# Interface changes in a nanobody designed against an FeS cluster biogenesis protein

The starting design was a 124-residue nanobody (VHH) modelled against an FeS cluster biogenesis domain-containing protein from a Eubacteriaceae bacterium.

Target sequence: MNINISQQTNDYLKKKNINCLTLNMVIAGSGDLSGCAIPQVNYEEPSDKNRYYHTLVNNINVFIHKSAIEDDIKLEFVLRKFLFYTYVDVEGIKIL

Starting design: QVKLEESGGGSVQTGGSLRLTCAASGRTFSIIATGWFRQAPGKEREFVSGISWSGDSTGYADSVKGRFTISRDNAKNTVDLQMNSLKPEDTAIYYCAAHVKTLSGGRFYLDNYWGQGTQVTVSS

Folding the sequences together gives this model.
């Protein structure tokens, strides 16, 4: 398992005093993606921690929902912007 | 797959107030952020306000700060724009837009969806 946080993301998390990244896989409720798991990142520790792989990356508590984990998985947390809104996203999740 | 419908537009006098609502249906949990844009006759569409799906982040164009307030209601799956102290220059068609994560070919992509727009007219 390889979990990276991009430099831009590290800088953003430090600036905002954020010390947690949680990766969830959320099931789509309707439409063309119904039944598909969609990756979602937030900055809160999960309440049900036993469903997550937990590790420390650059002093950031990273929680990965076990449903996102595959053999030889490589994940990278990246910084994205949409107009006023800056958020952390994840790359490396593939659904077949 | 995401459908956006605006409501609450209309005519009001200078200094008046209106509240716009954007109702989303479909895959609303795949929405990353929702925003309001406006386009006056003969002008380019411009950003007005936006809010993240979590509600933790909001943004406003300088021309509307202090007069407009964006909010969301998860129970109703709506995003509202409260517009106070309206001026004639606020006259425009107001569009709701959503920044969305989509899935194609086993990969996730970012995309935007737009509503049909609602007219706001502010008379002197």
């Amino acid at each position: 398992m390889n979990i990276n946080i991009s430099q831009q993301t590290n800088d953003y998390l430090k600036k905002k005093n954020i010390n947690c990244l949680t990766l969830n896989m959320v099931i789509a409720g309707s439409g063309d993606l119904s039944g598909c798991a969609i990756p979602q990142v937030n900055y809160e520790e999960p309440s049900d921690k036993n469903r997550y792989y937990h590790t420390l990356v650059n002093n950031i508590n990273v929680f990965i929902h076990k449903s996102a984990i595959e053999d030889d998985i490589k994940l990278e947390f990246v910084l994205r912007k949409f107009l006023f809104y800056t958020y952390v996203d994840v790359e490396g999740i593939k659904i077949l | 797959q995401v459908k956006l419908e605006e409501s609450g537009g209309g005519s009001v006098q200078t200094g008046g107030s209106l509240r716009l609502t954007c109702a989303a249906s479909g895959r609303t949990f795949s929405i990353i952020a929702t925003g309001w844009f406006r386009q006056a006759p003969g002008k380019e569409r411009e950003f007005v306000s936006g809010i993240s799906w979590s509600g933790d982040s909001t943004g406003y164009a300088d021309s509307v700060k202090g007069r407009f307030t964006i909010s969301r209601d998860n129970a109703k799956n709506t995003v509202d724009l409260q517009m106070n102290s309206l001026k004639p220059e606020d006259t425009a068609i107001y569009y709701c837009a959503a920044h969305v994560k989509t899935l194609s070919g086993g990969r996730f992509y970012l995309d935007n969806y737009w509503g049909q727009g609602t007219q706001v007219t502010v008379s002197s």

Numbering is sequential along each chain, with no antibody scheme, and residues belong to the binder unless labelled as the target's.

The nanobody lay across the target's strands and neighboring loops. Ile32 and Ala33 in CDR1, Ser52 and Ser57 in CDR2, His99 in CDR3, and framework Phe37 and Phe47 met a largely aromatic patch formed by target Phe82, Leu83, Phe84, Tyr85 and Tyr87. Further along CDR3, Phe108 rested on target Ile38, Pro39 and Ile95, while Lys101 formed a salt bridge with target Asp89.

All structures and effects on binding were computed, and none was tested experimentally. Each candidate was made from, and compared with, the best design so far, called the working design.

## The CDR loops around target Tyr85 and Ile95

Changing Ser52 to Thr in CDR2 reduced predicted binding. Serine had rested against target Tyr85, and the candidate could not be placed reliably on the target. Threonine's extra methyl group may have crowded the ring, although no dependable contacts were available to confirm this.

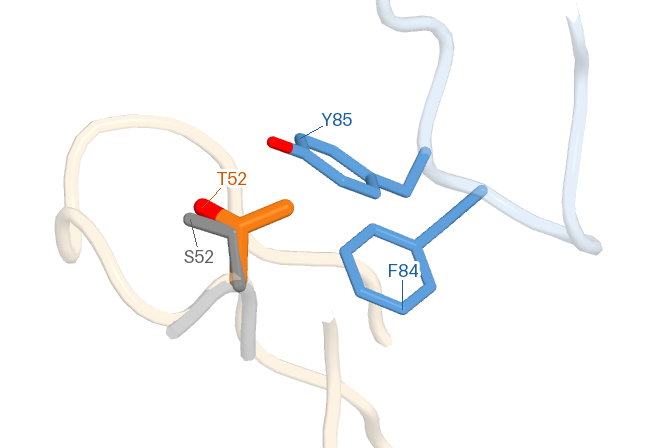
Ser52 to Thr, overlaid on the earlier pose near target Phe84 and Tyr85, with the old side chain gray, the new one orange and target residues blue. These views use one predicted model apiece and draw its polar contacts as dashes; a bond that most other predictions lack is treated as absent in the text.

Ser30 to Leu and Ile32 to Trp in CDR1, with Leu103 to Tyr in CDR3, were computed to be strongly unfavorable. Ser30 had lacked a stable partner, Ile32 had lain against target Tyr85 and Tyr87, and Leu103 had met target Leu33. No convincing complex emerged. Tryptophan may have been too bulky beside the tyrosines, but its effect was not isolated.

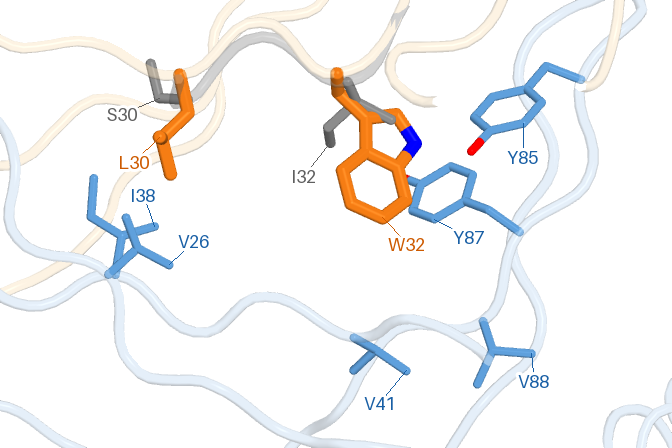
Ile32 to Trp and Ser30 to Leu, overlaid on the earlier pose near target Val26, Ile38, Tyr85 and Tyr87.

With Ser57 to Gly in CDR2, predicted binding was essentially unchanged. Removing the side chain gave up its packing on target Tyr85, but neighboring Asp56 gained a hydrogen bond to that tyrosine. This exchange, along with gains and losses in the other loops, may have balanced out.

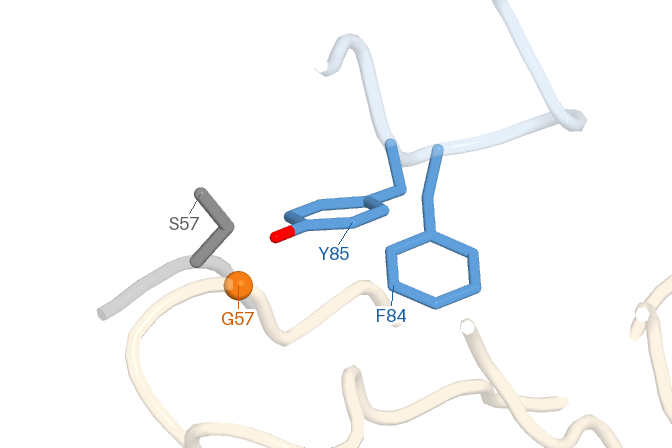
Ser57 to Gly beside target Phe84 and Tyr85.

A candidate combining Gly50 to Asn in CDR2 with Thr102 to Gly, Leu103 to Ile and Gly106 to Ser in CDR3 was computed to be neutral. Asn50 hydrogen-bonded to the backbone of target Phe84, Ile103 reached target Ile95 as well as Leu33, and position 102 remained unengaged. Against this, position 106 lost its backbone hydrogen bond to target Ile95, and some packing on the aromatic patch disappeared.

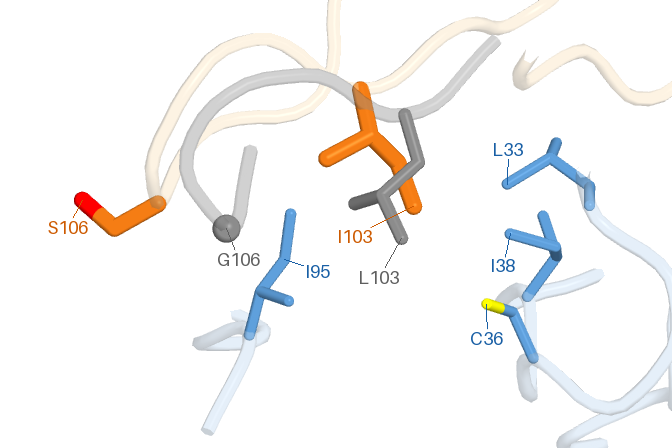
Leu103 to Ile and Gly106 to Ser near target Leu33, Cys36, Ile38 and Ile95.

Ile32 to Pro, Ser57 to Thr and Phe108 to Arg, spanning all three CDRs, greatly reduced predicted binding. The candidate's position on the target was uncertain. Arginine put a charge where phenylalanine had covered nonpolar target Ile38, Pro39 and Ile95, and proline could have distorted CDR1 beside target Tyr85 and Tyr87. Either was a plausible cause.

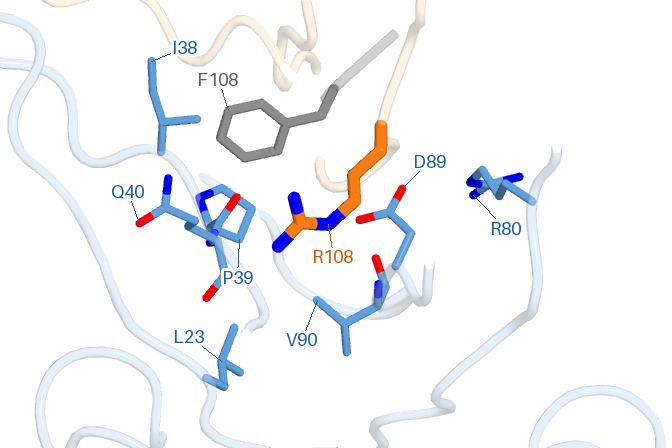
Phe108 to Arg, overlaid on the earlier pose near target Ile38, Pro39, Arg80 and Asp89.

## CDR1 and CDR3 around target Gly29 and Ile38

Phe29 to Arg in CDR1, together with Gly50 to Ser and Gly59 to Ala in CDR2, was computed to be highly unfavorable. Phe29 had packed against target Gly29, whereas both binder glycines had only grazed target Phe84. Without a reliable model of the new complex, loss of the ring could not be distinguished from crowding in CDR2.

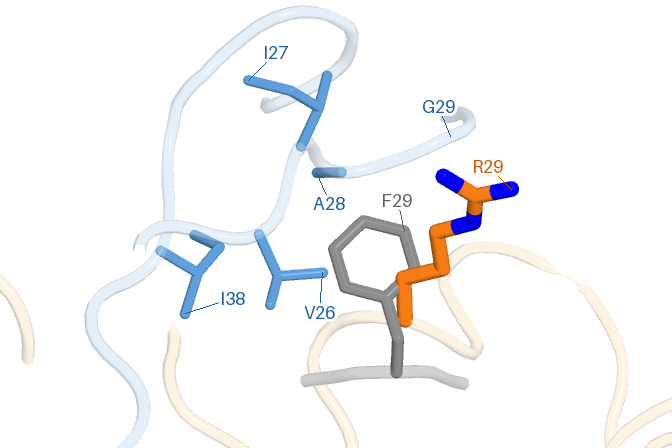
Phe29 to Arg near target Val26, Ala28, Gly29 and Ile38.

After Arg27 to Phe and Phe29 to Tyr in CDR1 and Asn112 to Ser in CDR3, predicted binding was sharply reduced. Arg27 had contacted target Asp32, Phe29 had covered target Gly29, and Asn112 had brushed target Phe82. No dependable arrangement was found to explain the loss. The starting sequence remained the working design.

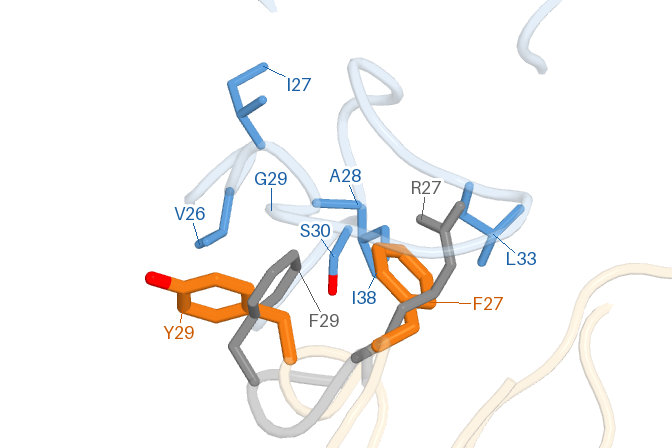
Phe29 to Tyr and Arg27 to Phe, overlaid on the earlier pose near target Ala28, Gly29, Ser30 and Leu33.

Thr28 to Asn and Ser30 to Ile in CDR1, with Phe108 to Tyr in CDR3, improved predicted binding. Neither CDR1 position had held a steady contact before. Asn28 now touched the target lightly, and Ile30 packed against target Ala28, Ile38 and Gln40, a largely nonpolar surface suited to its side chain. Tyr108 kept the ring's packing, reached target Ile93 and hydrogen-bonded to the backbone of target Ala37. Together these gains apparently outweighed contacts lost by Arg27, Leu103 and Gly106, and all three changes entered the working design.

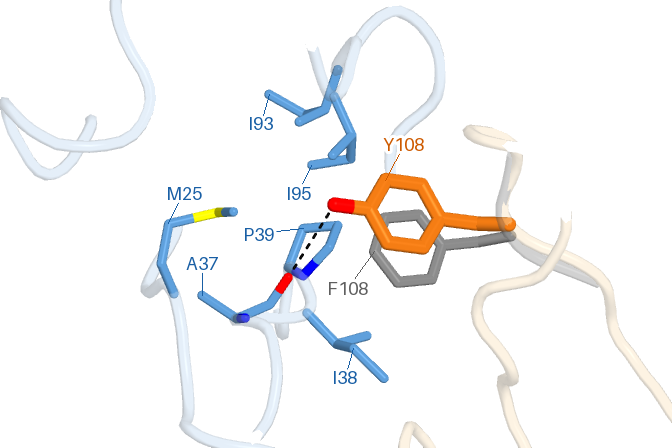
Phe108 to Tyr among target Ala37, Ile38, Pro39, Ile93 and Ile95.

Leu103 to Ile, made alone, left predicted binding about the same. In the working design this CDR3 leucine lay against target Cys36, Ile38 and Ile95, and isoleucine met the same residues. The surface seemed indifferent to where the side chain branched, and leucine stayed.

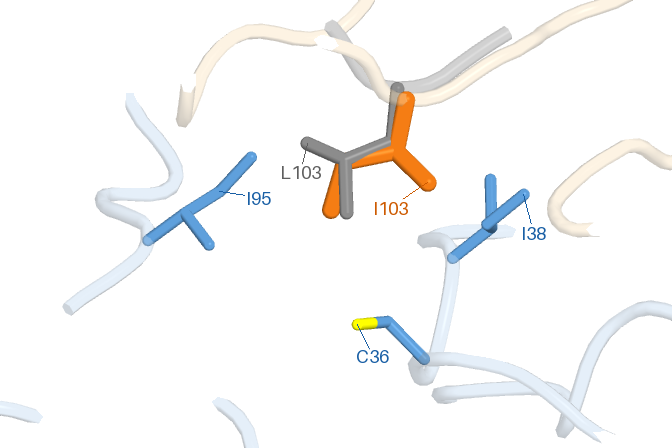
Leu103 to Ile beside target Cys36, Ile38 and Ile95.

## The flanks at target Phe84 and Ile95

Phe29 to Ile in CDR1, with Gly50 to Lys, Ser52 to Ile and Ser57 to Asn in CDR2, was computed to be strongly unfavorable. Position 29 lost both its packing and its backbone hydrogen bond with target Gly29. Ile52 still met target Tyr85, but Asn57 did not, and Lys50 only skimmed the aromatic patch. The nanobody also shifted, exchanging contacts elsewhere, so the loss could not be assigned to one site.

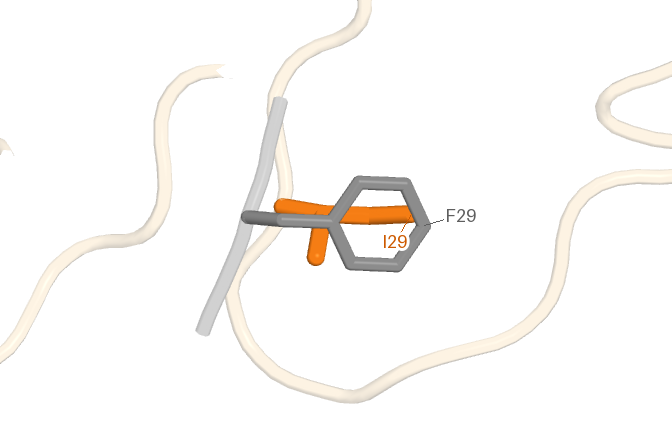
Phe29 to Ile, with the old binder overlaid on the new pose and no target residue close enough to draw.

Ile30 to Arg, Thr58 to Ile, Gly59 to Leu and His99 to Ser greatly reduced predicted binding. In CDR3, Ser99 still met target Phe82 but lacked histidine's packing and hydrogen bond with target Tyr87. In CDR1, Arg30 brought a charge against nonpolar target Val26 and Ile38. Either could have outweighed the new packing of Leu59 on target Phe84, a residue that position 58 no longer reached.

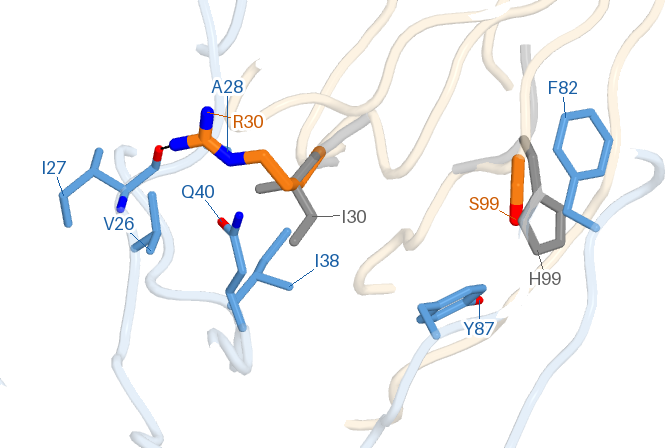
Ile30 to Arg and His99 to Ser near target Val26, Ile38, Gln40, Phe82 and Tyr87.

Gly106 to Tyr in CDR3 was computed to be neutral. Glycine had made only glancing contact with target Ile95, and the much larger tyrosine merely brushed target Ile95 and Leu96. The ring apparently found little surface to bury at this edge.

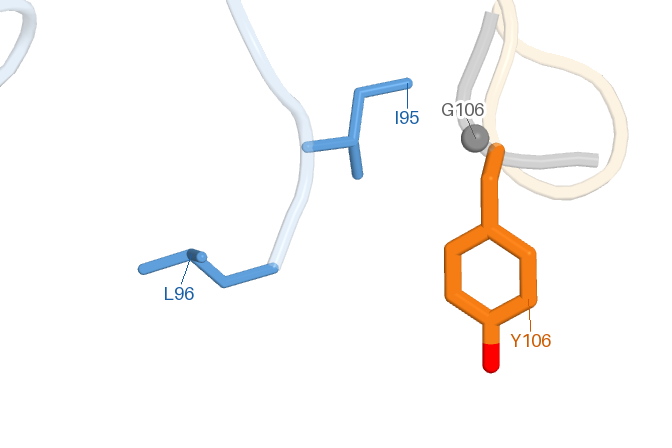
Gly106 to Tyr beside target Ile95 and Leu96.

When Gly59 to Leu was made alone in CDR2, predicted binding was essentially unchanged. Leucine turned a faint contact with target Phe84 into packing, but framework Phe47 lost target Leu83, possibly cancelling the gain. This suggested that Leu59 alone had not caused the earlier large loss.

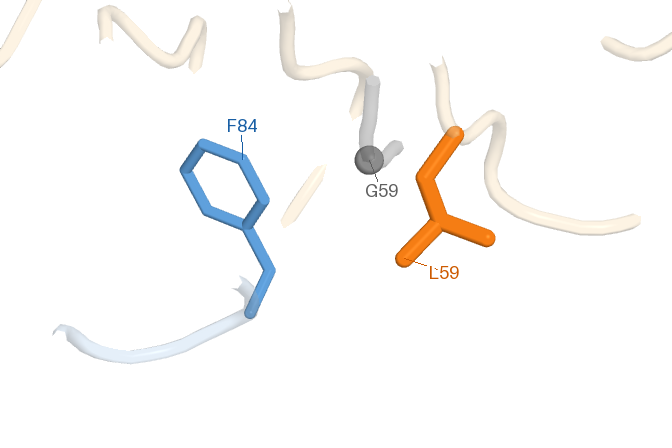
Gly59 to Leu beside target Phe84.

The combination of Phe29 to Asp, Thr58 to Val, Leu103 to Phe and Gly106 to Thr was computed to be highly unfavorable. It yielded no trustworthy complex. Thr58 and Gly106 had been marginal contacts, so likelier causes were a charge replacing the ring on target Gly29, or extra bulk against target Cys36, Ile38 and Ile95. The working design stayed as it was.

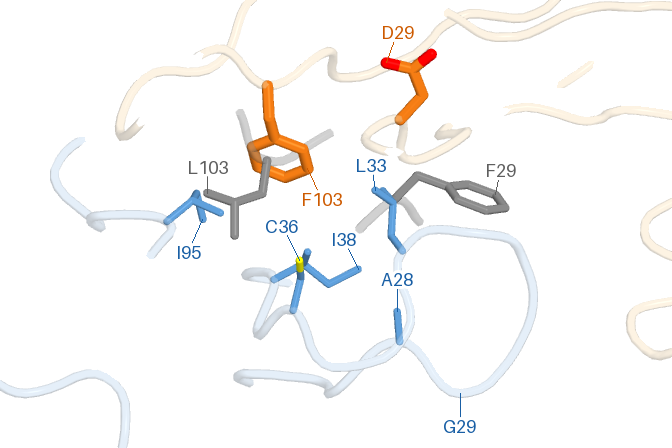
Leu103 to Phe and Phe29 to Asp near target Gly29, Cys36, Ile38 and Ile95.

## CDR2 beside target Asn42 and Tyr85

With Ser54 to Leu in CDR2, predicted binding was improved. Serine had no steady partner, whereas the longer leucine reached target Asn42. Nearby Asp56 also gained packing and a hydrogen bond with target Tyr85, suggesting that the loop had settled more closely on the target. Leu54 was carried forward.

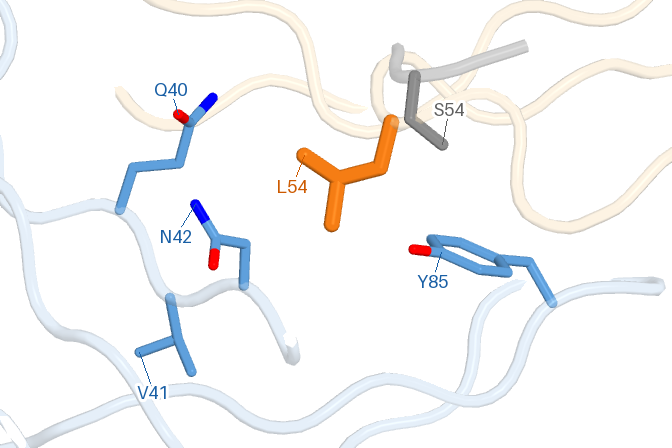
Ser54 to Leu near target Gln40, Val41, Asn42 and Tyr85.

Ser57 to Trp, in the same loop, was computed to be favorable. Serine had packed only against target Tyr85, while tryptophan spanned target Phe84 and Tyr85, and Phe47 regained target Leu83. Since glycine here had been neutral in the starting design, serine probably contributed little, leaving room for a broad ring to cover the aromatic pair. Trp57 joined the working design.

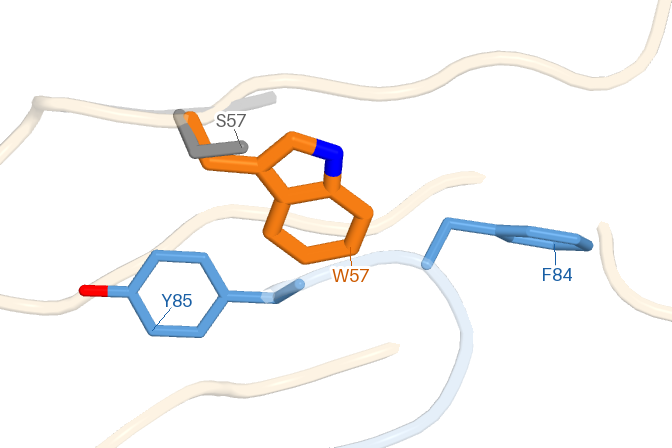
Ser57 to Trp beside target Phe84 and Tyr85.

## The strands bearing target Ile38, Phe82 and Asp89

Phe29 to Ile and Ile30 to Arg in CDR1, with Lys101 to Tyr and Arg107 to Glu in CDR3, sharply reduced predicted binding. Tyr101 hydrogen-bonded to target Asp89 but lost lysine's salt bridge and its bond to the backbone of target Pro39. Leu110 also left target Arg80, while position 107 stayed peripheral. Ile29 and Arg30 hydrogen-bonded to the target backbone, apparently without compensating. The lost charge pair was a plausible contributor, though it was not isolated.

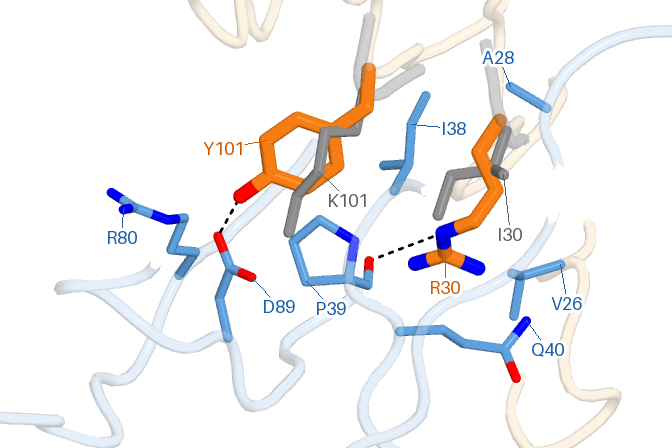
Ile30 to Arg and Lys101 to Tyr near target Ile38, Pro39, Gln40 and Asp89.

Ile31 to Thr and Gly35 to Phe in CDR1, Gly59 to Met in CDR2, and Tyr108 to Phe in CDR3 together improved predicted binding. Neither glycine had a steady contact in the working design. Phe35 now packed against target Phe82 and Leu83, and Met59 against target Phe84, while Thr31 only grazed target Gln40. Phe108 kept the ring's packing without the hydrogen bond to target Ala37. Fuller coverage of the aromatic patch may have outweighed that loss and contacts given up by Ala33 and Phe47. All four changes were kept.

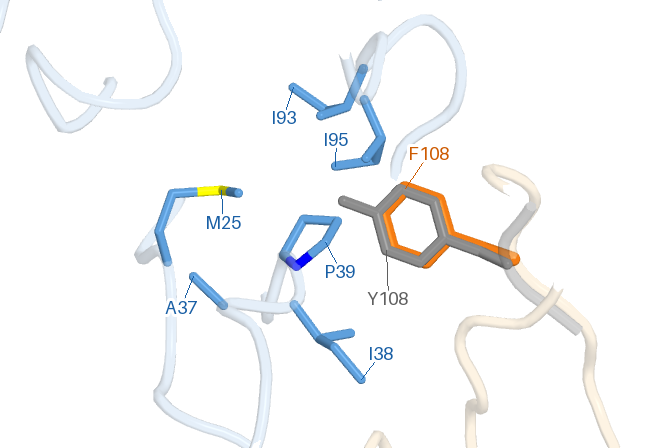
Tyr108 to Phe among target Ala37, Ile38, Pro39, Ile93 and Ile95.

Arg27 to Glu in CDR1, with Leu110 to Asp and Asn112 to Pro in CDR3, was computed to be unfavorable. Glu27 lost arginine's packing on target Leu33, while Pro112 preserved contact with target Phe82. Asp110 replaced packing on target Arg80 with a salt bridge but also lay close to target Asp89, whose like charge may have offset the attraction.

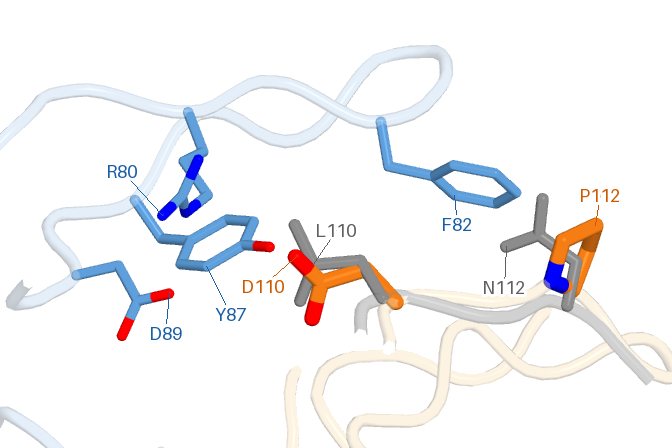
Leu110 to Asp and Asn112 to Pro near target Arg80, Phe82, Tyr87 and Asp89.

## The interface as a whole

The best design overall carried Thr28 to Asn, Ser30 to Ile, Ile31 to Thr, Gly35 to Phe, Ser54 to Leu, Ser57 to Trp and Gly59 to Met, with position 108 restored to Phe. Its predicted binding was greatly improved over the start, and its interface was modelled with confidence.

Final design: QVKLEESGGGSVQTGGSLRLTCAASGRNFITIATFWFRQAPGKEREFVSGISWLGDWTMYADSVKGRFTISRDNAKNTVDLQMNSLKPEDTAIYYCAAHVKTLSGGRFYLDNYWGQGTQVTVSS

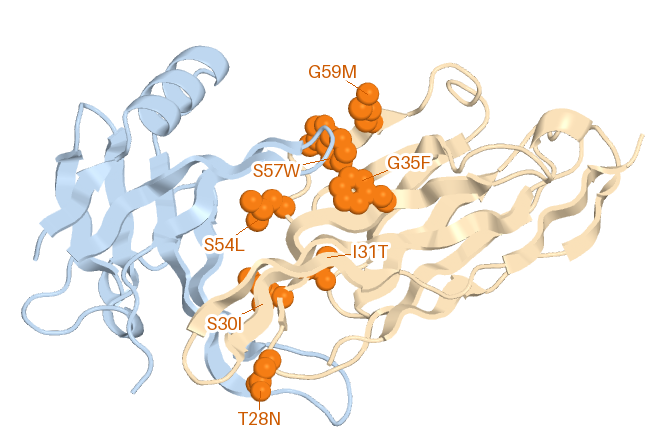
The final complex, with the target pale blue, the binder pale orange and side chains that differ from the start shown as orange spheres.

The predictions favored broad hydrophobic coverage of two target surfaces. On the aromatic patch from target Phe82 to Tyr87, this came from Ile32, Phe35, Trp57, Met59 and the framework phenylalanines, with hydrogen bonds from Asp56 and His99 to the tyrosines. Around target Ile38, it came from aliphatic residues at positions 30 and 103 and an aromatic ring at 108, beside the salt bridge from Lys101 to target Asp89. The clearest individual gains were a large aromatic side chain at 57 and a leucine at 54 reaching target Asn42. Ile30, Phe35 and Met59 were favored only as members of groups.

The predictions also favored keeping a small serine at 52, where a β-branched replacement fared poorly both alone and in combination. Every candidate that replaced Phe29, Ile32, His99 or Lys101, or put arginine at 30 or 108, had greatly reduced predicted binding, although each carried other changes too. With the same caveat, the models argued against an acidic residue at 110 near target Asp89. Added bulk appeared most useful where it reached new target surface while leaving the central packing and polar contacts intact.